# Substitutions in a nanobody modelled against an Oceanirhabdus phosphoesterase

A phenylalanine on a loop stood out at the modelled binding site of this Oceanirhabdus phosphoesterase, a hydrophobic ring on a surface rich in histidine, asparagine, arginine and lysine. The binder was a nanobody (VHH). All structures were computed, and each outcome reflects a predicted assessment of the interface rather than a measured affinity.

Target sequence: MKIAVLSDTHGNKSMMSRAVEKIQHCDVVIHLGDNDRDVEYLRRYIELPFHVVRGNCDFGSKAPNELLQHVGGKKILMTHGHKYNVKYSLMRLIYRGEEADADIILFGHTHAPMKEYNQNTLIMNPGSVGNPRMGPATIGLIEIKGEVIQSSIVEI

Starting nanobody: QVQLVESGGGLVQAGDSLRLSCAASGRTFDIDAMGWFRQAPGKERERVASIDVDTDDTDYADSVKGRFTISRDNAKRTLYLQMNTLKPEDTAVYYCAAADEDDNIYWGQGTQVTVSS

The predicted pose of the binder on its target:
């Protein structure tokens, strides 16, 4: 199971096209919001299933602000992160992940890539496709092989 | 708990400019996104522009890119929409919107913009 993780695309079609080139080999795409409507653009170029959550700038979106899904046999918590105040601390998000017994926690909002393990839990921010804060635009890639989770942050 | 008041609308000619203002008051400390929407007669309300309060990242509807600019003055708690090169199809009621950390949305009363040919 190969998972592409995108966040904070902010309508940047040029950068989204570069992201599309990097994710053609994946099985599923996760979009973490800002802006969830960018999925309509991405679907023109990628015939993959999408999981979508809304960000703080996605006014009136029908996308949920959080998803908890089994993907490749792993429980993945997906959120933009704004409702957990991830710009200040990951504490509330980590508690939510523990409460949900998540194997993987995905968040955005900060526009800064992050990949950390808390014991057996992967915590990842893929960074921003459309407007990175420090460094290049990035995406996340996750591969699940049985019980093994492999992850990387990839520059685009 | 957030109050939004728009101003700056009016009647103008095609090609003119207008600047809309939105004054925010009340509990603004947990607002993390703001935006402008518009509703033309017989149409659904549509997003015009949005801004992330913390990062100042902006996003625009395709129909206004290059003509409209969203900005804010944090000290005055004011959101702006600079509208240049106005067209008759920009005629609408323009609404200010704000979202808090819990995704509650607060709307202003709207200000009419009318662009005559």
């Amino acid at each position: 199971m190969k998972i592409a993780v995108l966040s904070d695309t902010h309508g940047n079609k040029s950068m989204m096209s570069r992201a599309v080139e990097k994710i053609q080999h994946c099985d599923v795409v996760i979009h973490l919001g800002d802006n969830d409507r960018d999925v309509e653009y991405l679907r023109r170029y990628i015939e993959l299933p999408f999981h979508v959550v809304r960000g703080n700038c996605d006014f009136g979106s029908k996308a949920p602000n959080e998803l908890l899904q089994h993907v490749g046999g792993k429980k993945i918590l997906m959120t933009h992160g704004h409702k957990y105040n991830v710009k200040y601390s990951l504490m509330r998000l980590i508690y939510r992940g523990e409460e949900a017994d998540a194997d993987i926690i995905l968040f955005g909002h900060t526009h800064a890539p992050m990949k950390e393990y808390n014991q057996n839990t992967l915590i990842m921010n893929p960074g921003s496709v459309g407007n990175p804060r420090m460094g290049p635009a990035t995406i996340g890639l996750i591969e699940i092989k049985g019980e093994v989770i492999q992850s990387s942050i990839v520059e685009i | 708990q957030v109050q939004l008041v728009e101003s700056g609308g009016g009647l103008v000619q095609a090609g003119d400019s207008l600047r809309l203002s939105c004054a925010a008051s009340g509990r603004t400390f947990d607002i993390d996104a703001m935006g402008w929407f518009r509703q033309a007669p017989g149409k659904e309300r549509e997003r015009v522009a949005s801004i992330d309060v913390d990062t100042d990242d902006t996003d625009y509807a395709d129909s206004v890119k290059g003509r409209f600019t969203i900005s804010r003055d944090n000290a005055k708690r004011t959101l702006y929409l600079q509208m240049n090169t106005l067209k008759p199809e920009d005629t609408a009621v323009y609404y200010c919107a704000a979202a808090d950390e819990d995704d509650n949305i607060y709307w202003g009363q709207g200000t009419q913009v009318t662009v005559s040919s």

Numbering is sequential along each chain and follows no antibody scheme. Every substitution was in the nanobody, and each candidate was compared with the parent sequence, the best design up to that point.

## Asp52→Thr/Asp103→Ser

In CDR2, Asp52 formed a salt bridge with target Lys87 and contacted Asn56 and Cys57. In CDR3, Asp103 paired with target Arg54 and hydrogen-bonded to Asn65 and His82. Replacing both made the modelled interface deteriorate sharply. No reliable pose emerged; the loss of two salt bridges was a plausible cause, but their shares could not be separated.

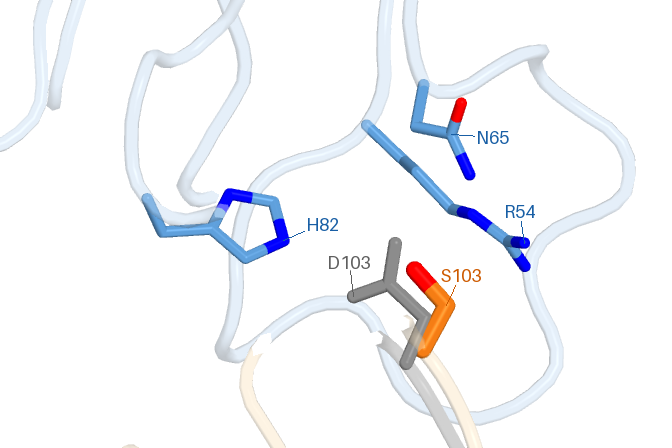
Asp103→Ser is overlaid on the parent's pose, with the old side chain gray, the new one orange and target Arg54, Asn65 and His82 blue. In every panel, a dashed line is a polar contact in that particular model; the discussion ignores those that don't recur across predictions.

## Ala97→Val

Ala97 in CDR3 rested against target Phe59. With valine there, the ranking was essentially unchanged, and the parent sequence was retained. Valine met the same ring, while binder Thr55 and Asp57 gained packing on target Lys87 and His111, respectively. A little extra bulk appeared tolerable but unrewarded.

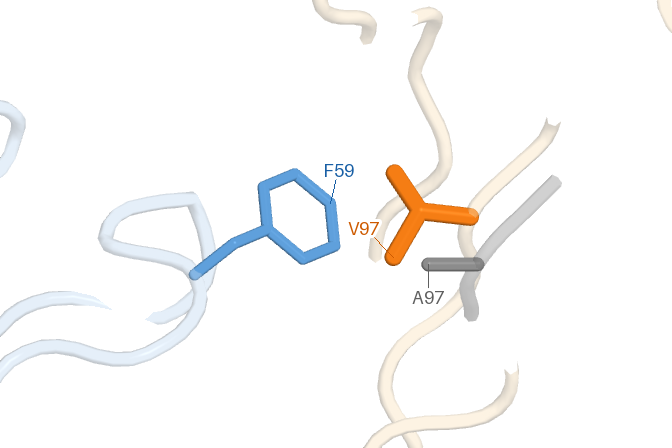
Ala97→Val is shown beside target Phe59.

## Gly35→Met/Asp103→Arg

Gly35 in CDR1 only grazed target Phe59, whereas Asp103 held the salt bridge to target Arg54. This candidate ranked far worse and could not be placed with confidence. The new arginine may have repelled Arg54, and methionine may have crowded Phe59.

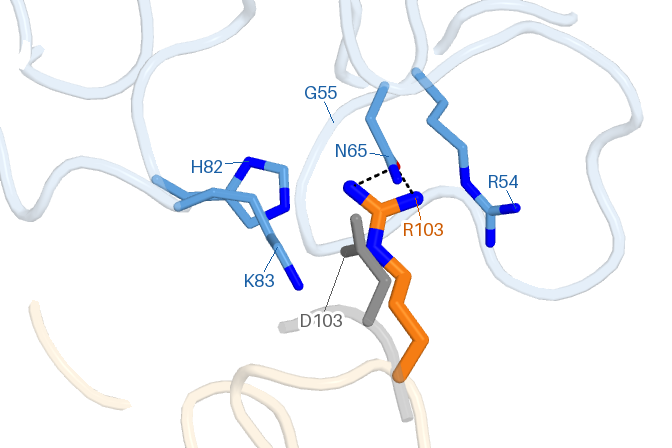
Asp103→Arg is shown with target Arg54, Asn65, His82 and Lys83.

## Asp57→His

Asp57 in CDR2 hydrogen-bonded to target His111 and Asn131 and formed a salt bridge with Arg133. The predicted effect of histidine was negative. Its contacts were uncertain, although the ring may have been too bulky for this polar corner.

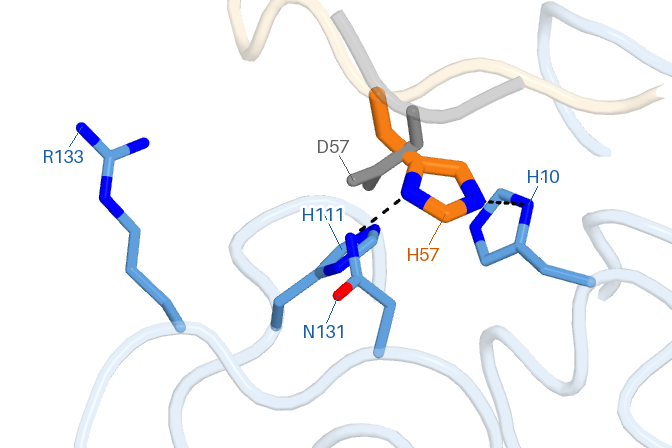
Asp57→His appears among target His10, His111, Asn131 and Arg133.

## Asp57→Ser/Glu101→Thr

The same aspartate, linked to target His111, Asn131 and Arg133, was replaced together with CDR3 Glu101, which skimmed target His82, Lys83 and Asn85. The modelled interface improved, and the candidate became the parent sequence. Ser57 kept only the hydrogen bond to Asn131, and Thr101 remained peripheral. The Arg133 salt bridge therefore seemed dispensable, but the contacts did not explain the gain, and neither substitution could be credited alone.

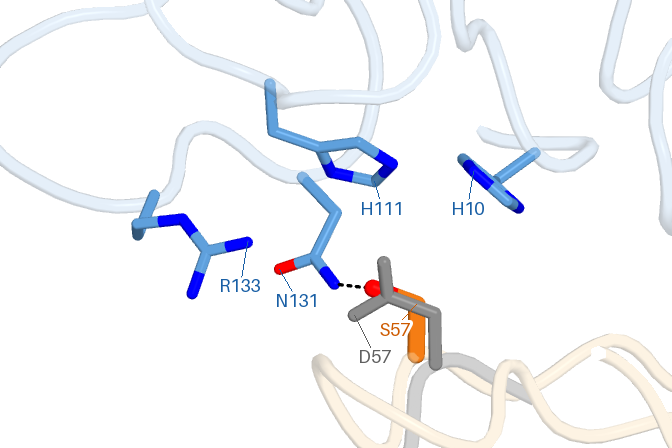
Asp57→Ser is shown with target His10, His111, Asn131 and Arg133.

## Thr55→Ile

Thr55 in CDR2 made marginal contact with target Lys87 and Arg133. Isoleucine was favored by the calculation and was carried forward. It lay against target His111, suggesting that a longer, nonpolar side chain reached a ring surface that threonine had left unused.

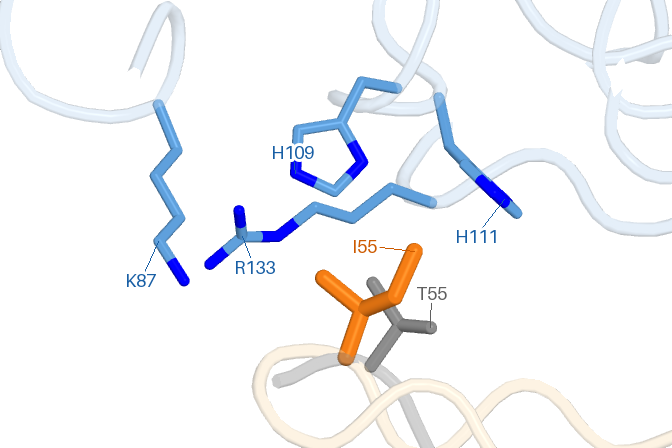
Thr55→Ile is drawn near target Lys87, His109, His111 and Arg133.

## Ser50→Tyr/Asp103→Ala

Ser50 in CDR2 lightly touched target Cys57 and Phe59, and Asp103 engaged target Arg54 and His82. The modelled interaction became much weaker, with no dependable binding geometry. Alanine could not supply the aspartate's polar contacts, and tyrosine may have lacked room; either could have been responsible.

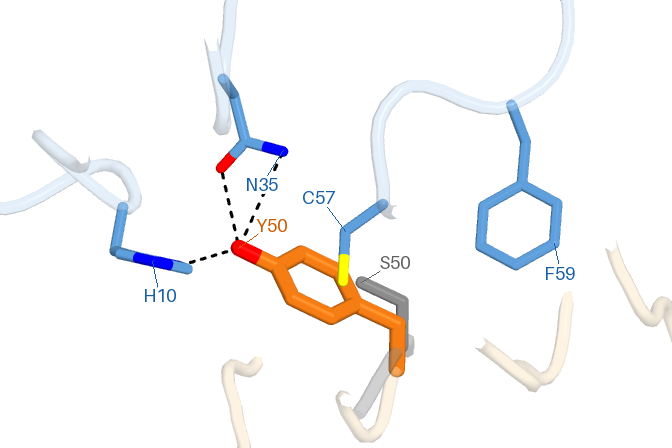
Ser50→Tyr is shown with target His10, Asn35, Cys57 and Phe59.

## Ala97→Tyr/Ile105→Val

Both Ala97 and Ile105, in CDR3, lay against target Phe59. The calculation strongly disfavored the double substitution and gave no trustworthy pose. Since position 97 had accepted valine, tyrosine plausibly exceeded the available space, although shortening residue 105 may also have mattered.

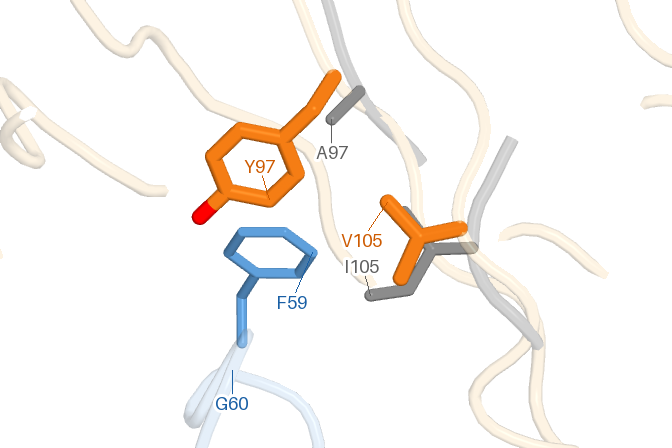
Ala97→Tyr/Ile105→Val appears beside target Phe59 and Gly60.

## Asp32→Glu

Asp32 in CDR1 met target Asn56 through packing and a backbone hydrogen bond. The glutamate candidate ranked worse. It preserved both contacts and added a hydrogen bond to target His109, but binder Ala33 lost its packing against Asn56. The longer side chain may have shifted the loop at a cost that the new bond did not repay.

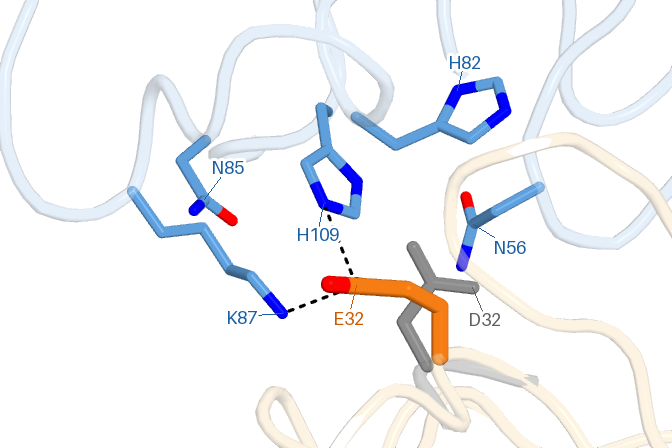
Asp32→Glu is shown with target Asn56, His82, Lys87 and His109.

## Ser50→Gly/Asp103→Glu

Ser50 sat at the edge of target Cys57 and Phe59, while Asp103 bonded to target Arg54 and His82. The predicted effect was strongly negative. Gly50 had no persistent contact, yet Glu103 kept the salt bridge and hydrogen-bonded to target Asn65 and His82. Binder Asp59 and Lys65 also gained contacts with target Asn35 and Gly11, respectively. These contacts did not account for the decline.

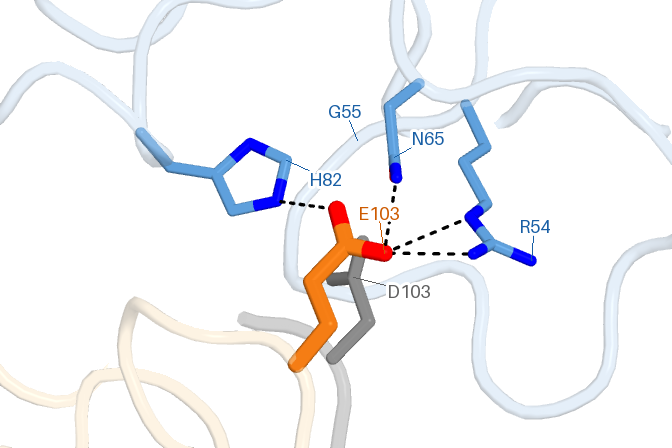
Asp103→Glu is drawn with target Arg54, Gly55, Asn65 and His82.

## Gly35→Arg

Gly35, which scarcely reached target Phe59, was this time replaced alone. The modelled interface deteriorated severely, leaving the nanobody's placement unresolved. As with methionine earlier, a long side chain probably intruded on the space occupied by the target's ring.

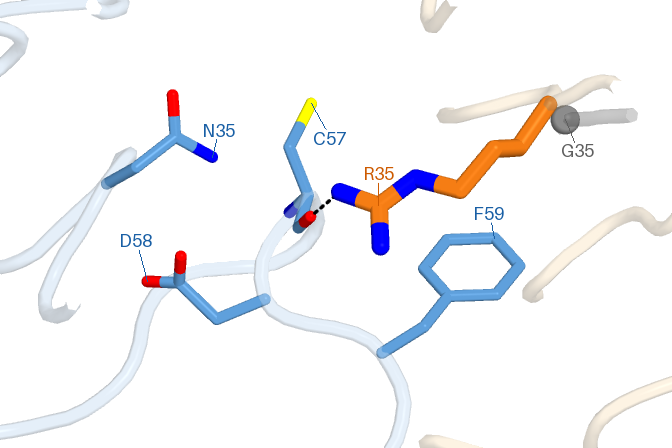
Gly35→Arg is shown near target Asn35, Cys57, Asp58 and Phe59.

## Ile105→Thr

Ile105 made nonpolar contact with target Phe59. With threonine the modelled interaction became stronger, and this candidate became the parent sequence. Thr105 still touched the ring, but also packed against target Gly60 and hydrogen-bonded to its backbone, which probably helped to position CDR3.

Other contacts shifted too. Binder Asp52 gained packing on target Cys57, and binder Asp54 gained hydrogen bonds to target Lys87 and His109. Binder Arg47 and Asp59 lost their packing and salt bridge, respectively, with target Arg37, and binder Ala33 lost its packing on target Asn56.

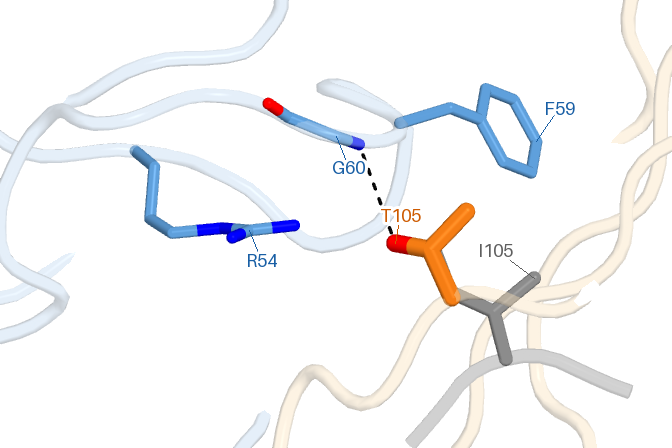
Ile105→Thr appears beside target Arg54, Phe59 and Gly60.

## Ala99→Ile

Ala99 in CDR3 also bordered target Phe59. Isoleucine ranked far worse. It still contacted the ring, but binder Asp32 and Asp54 lost their backbone hydrogen bonds to target Asn56 and Lys87, and binder Asp52 no longer packed against target Cys57. The added bulk may have wedged the surfaces apart.

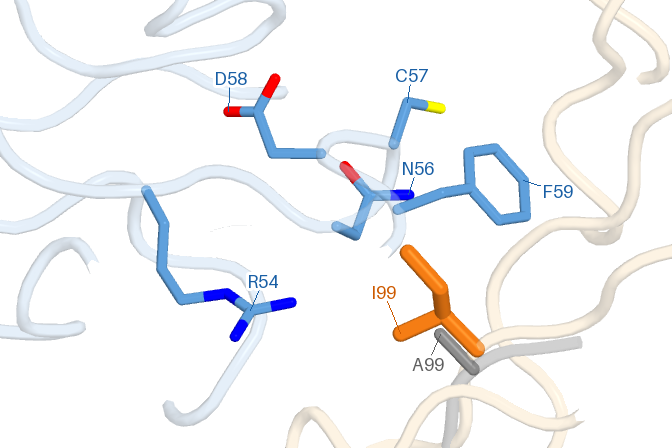
Ala99→Ile is shown with target Arg54, Asn56, Cys57 and Phe59.

## Phe29→Ser/Asp32→Gln

In CDR1, Phe29 had no lasting contact with the target, while Asp32 held target Asn56. The pair of substitutions was disfavored by the calculation. Ser29 stayed out of contact, and Gln32 left Asn56 for target His82. Losing the backbone hydrogen bond was a likely cost, although removing the phenylalanine could also have altered the loop's shape.

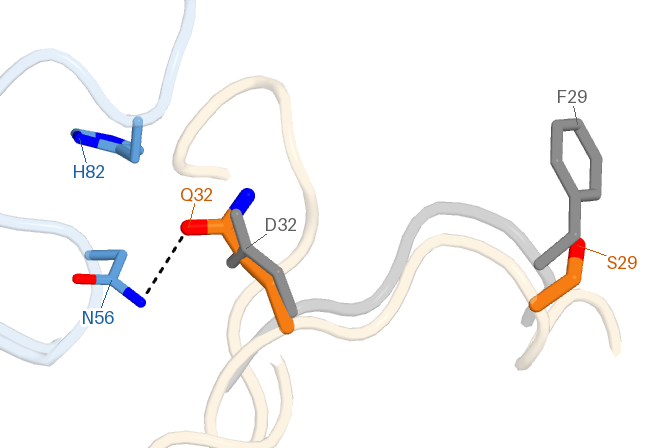
Phe29→Ser/Asp32→Gln is drawn with target Asn56 and His82.

## Asp32→Glu/Asp103→Tyr

Asp32 contacted target Asn56, and Asp103 linked target Arg54, Asn65 and His82. A much weaker modelled interaction resulted. Glu32 moved from Asn56 to His82. Tyr103 packed broadly and made backbone hydrogen bonds, and binder Thr105 gained a bond to Arg54, but the salt bridge was gone. Because Glu32 alone had been less damaging in an earlier parent, the missing charge at position 103 plausibly added to the loss.

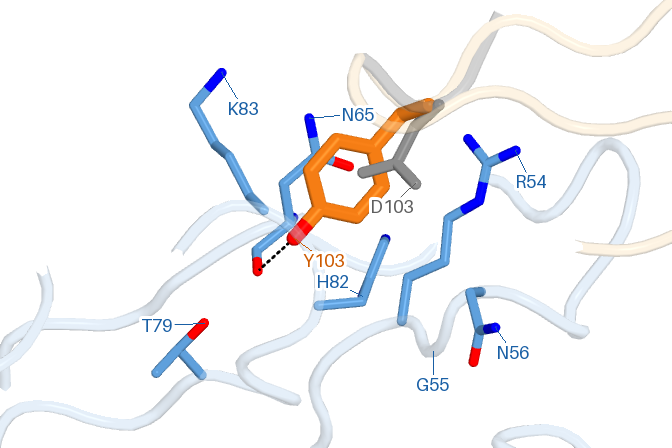
Asp103→Tyr appears among target Arg54, Asn65, His82 and Lys83.

## Thr105→Leu

Thr105 touched target Phe59 and hydrogen-bonded to the backbone of Gly60. The modelled interface deteriorated with leucine, which kept only the Phe59 contact. The contacts with target Arg37 returned, while binder Asp54 lost its hold on target His109. This resembled the earlier isoleucine arrangement and supported the inference that the threonine hydroxyl mattered.

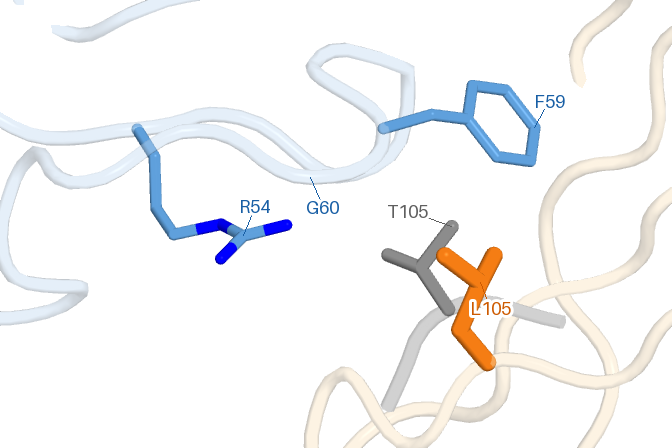
Thr105→Leu is shown beside target Arg54, Phe59 and Gly60.

## Asp54→Asn

Asp54 in CDR2 packed against and hydrogen-bonded to target Lys87 and His109. Its neutral counterpart had a strongly negative predicted effect. Asn54 retained the Lys87 contacts but lost His109, and binder Ile55 exchanged packing on His109 for target Arg133. With size nearly unchanged, the carboxylate seemed to be what suited this lysine and histidine pair.

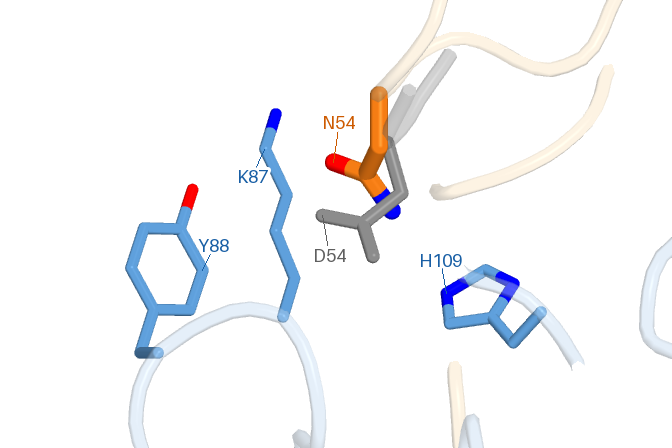
Asp54→Asn is drawn with target Lys87, Tyr88 and His109.

## Ala33→Arg

Ala33 in CDR1 sat against target Cys57 and Phe59. The arginine candidate ranked far worse, and its pose was too uncertain to interpret. A long, charged side chain probably could not fit where a methyl group had met the target loop.

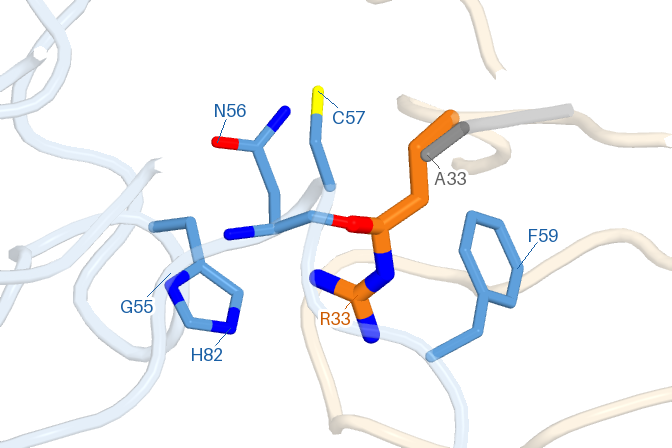
Ala33→Arg is shown near target Asn56, Cys57, Phe59 and His82.

## Thr55→Ile/Asp57→Ser/Glu101→Thr/Ile105→Thr

The best design overall carried these four substitutions. It ranked far better than the starting nanobody, and its predicted interface was moderately confident.

Final nanobody: QVQLVESGGGLVQAGDSLRLSCAASGRTFDIDAMGWFRQAPGKERERVASIDVDIDSTDYADSVKGRFTISRDNAKRTLYLQMNTLKPEDTAVYYCAAADTDDNTYWGQGTQVTVSS

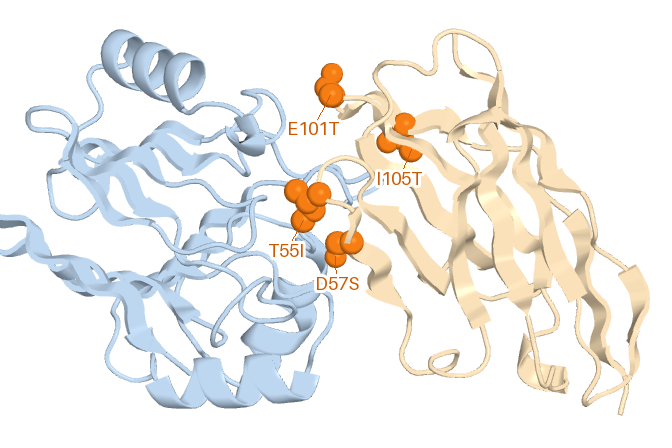
The final complex is shown with the target pale blue, the binder pale orange and the side chains that differ from the start as orange spheres.

## What the predictions favored

The predictions favored a close fit around target Phe59, formed by binder Ala33, Phe37, Ala97, Ala99, Thr105 and Trp107. Small residues suited binder positions 33, 35 and 99, and position 97 accepted alanine or valine. At position 105, threonine was preferred to isoleucine or leucine, probably because it also bonded to the backbone of target Gly60.

Around this core, the favored design kept three key aspartates: Asp32 at target Asn56, Asp54 at target Lys87 and His109, and Asp103 at target Arg54, Asn65 and His82. Every candidate that replaced Asp103 ranked far worse, although each carried a second substitution. Nonpolar Ile55 suited the target's His109 and His111, and a small polar residue at position 57 was compatible with target Asn131.

The changes to avoid, by these predictions, were large side chains beside target Phe59 and lengthening or neutralizing the key aspartates, even where the replacement made additional contacts.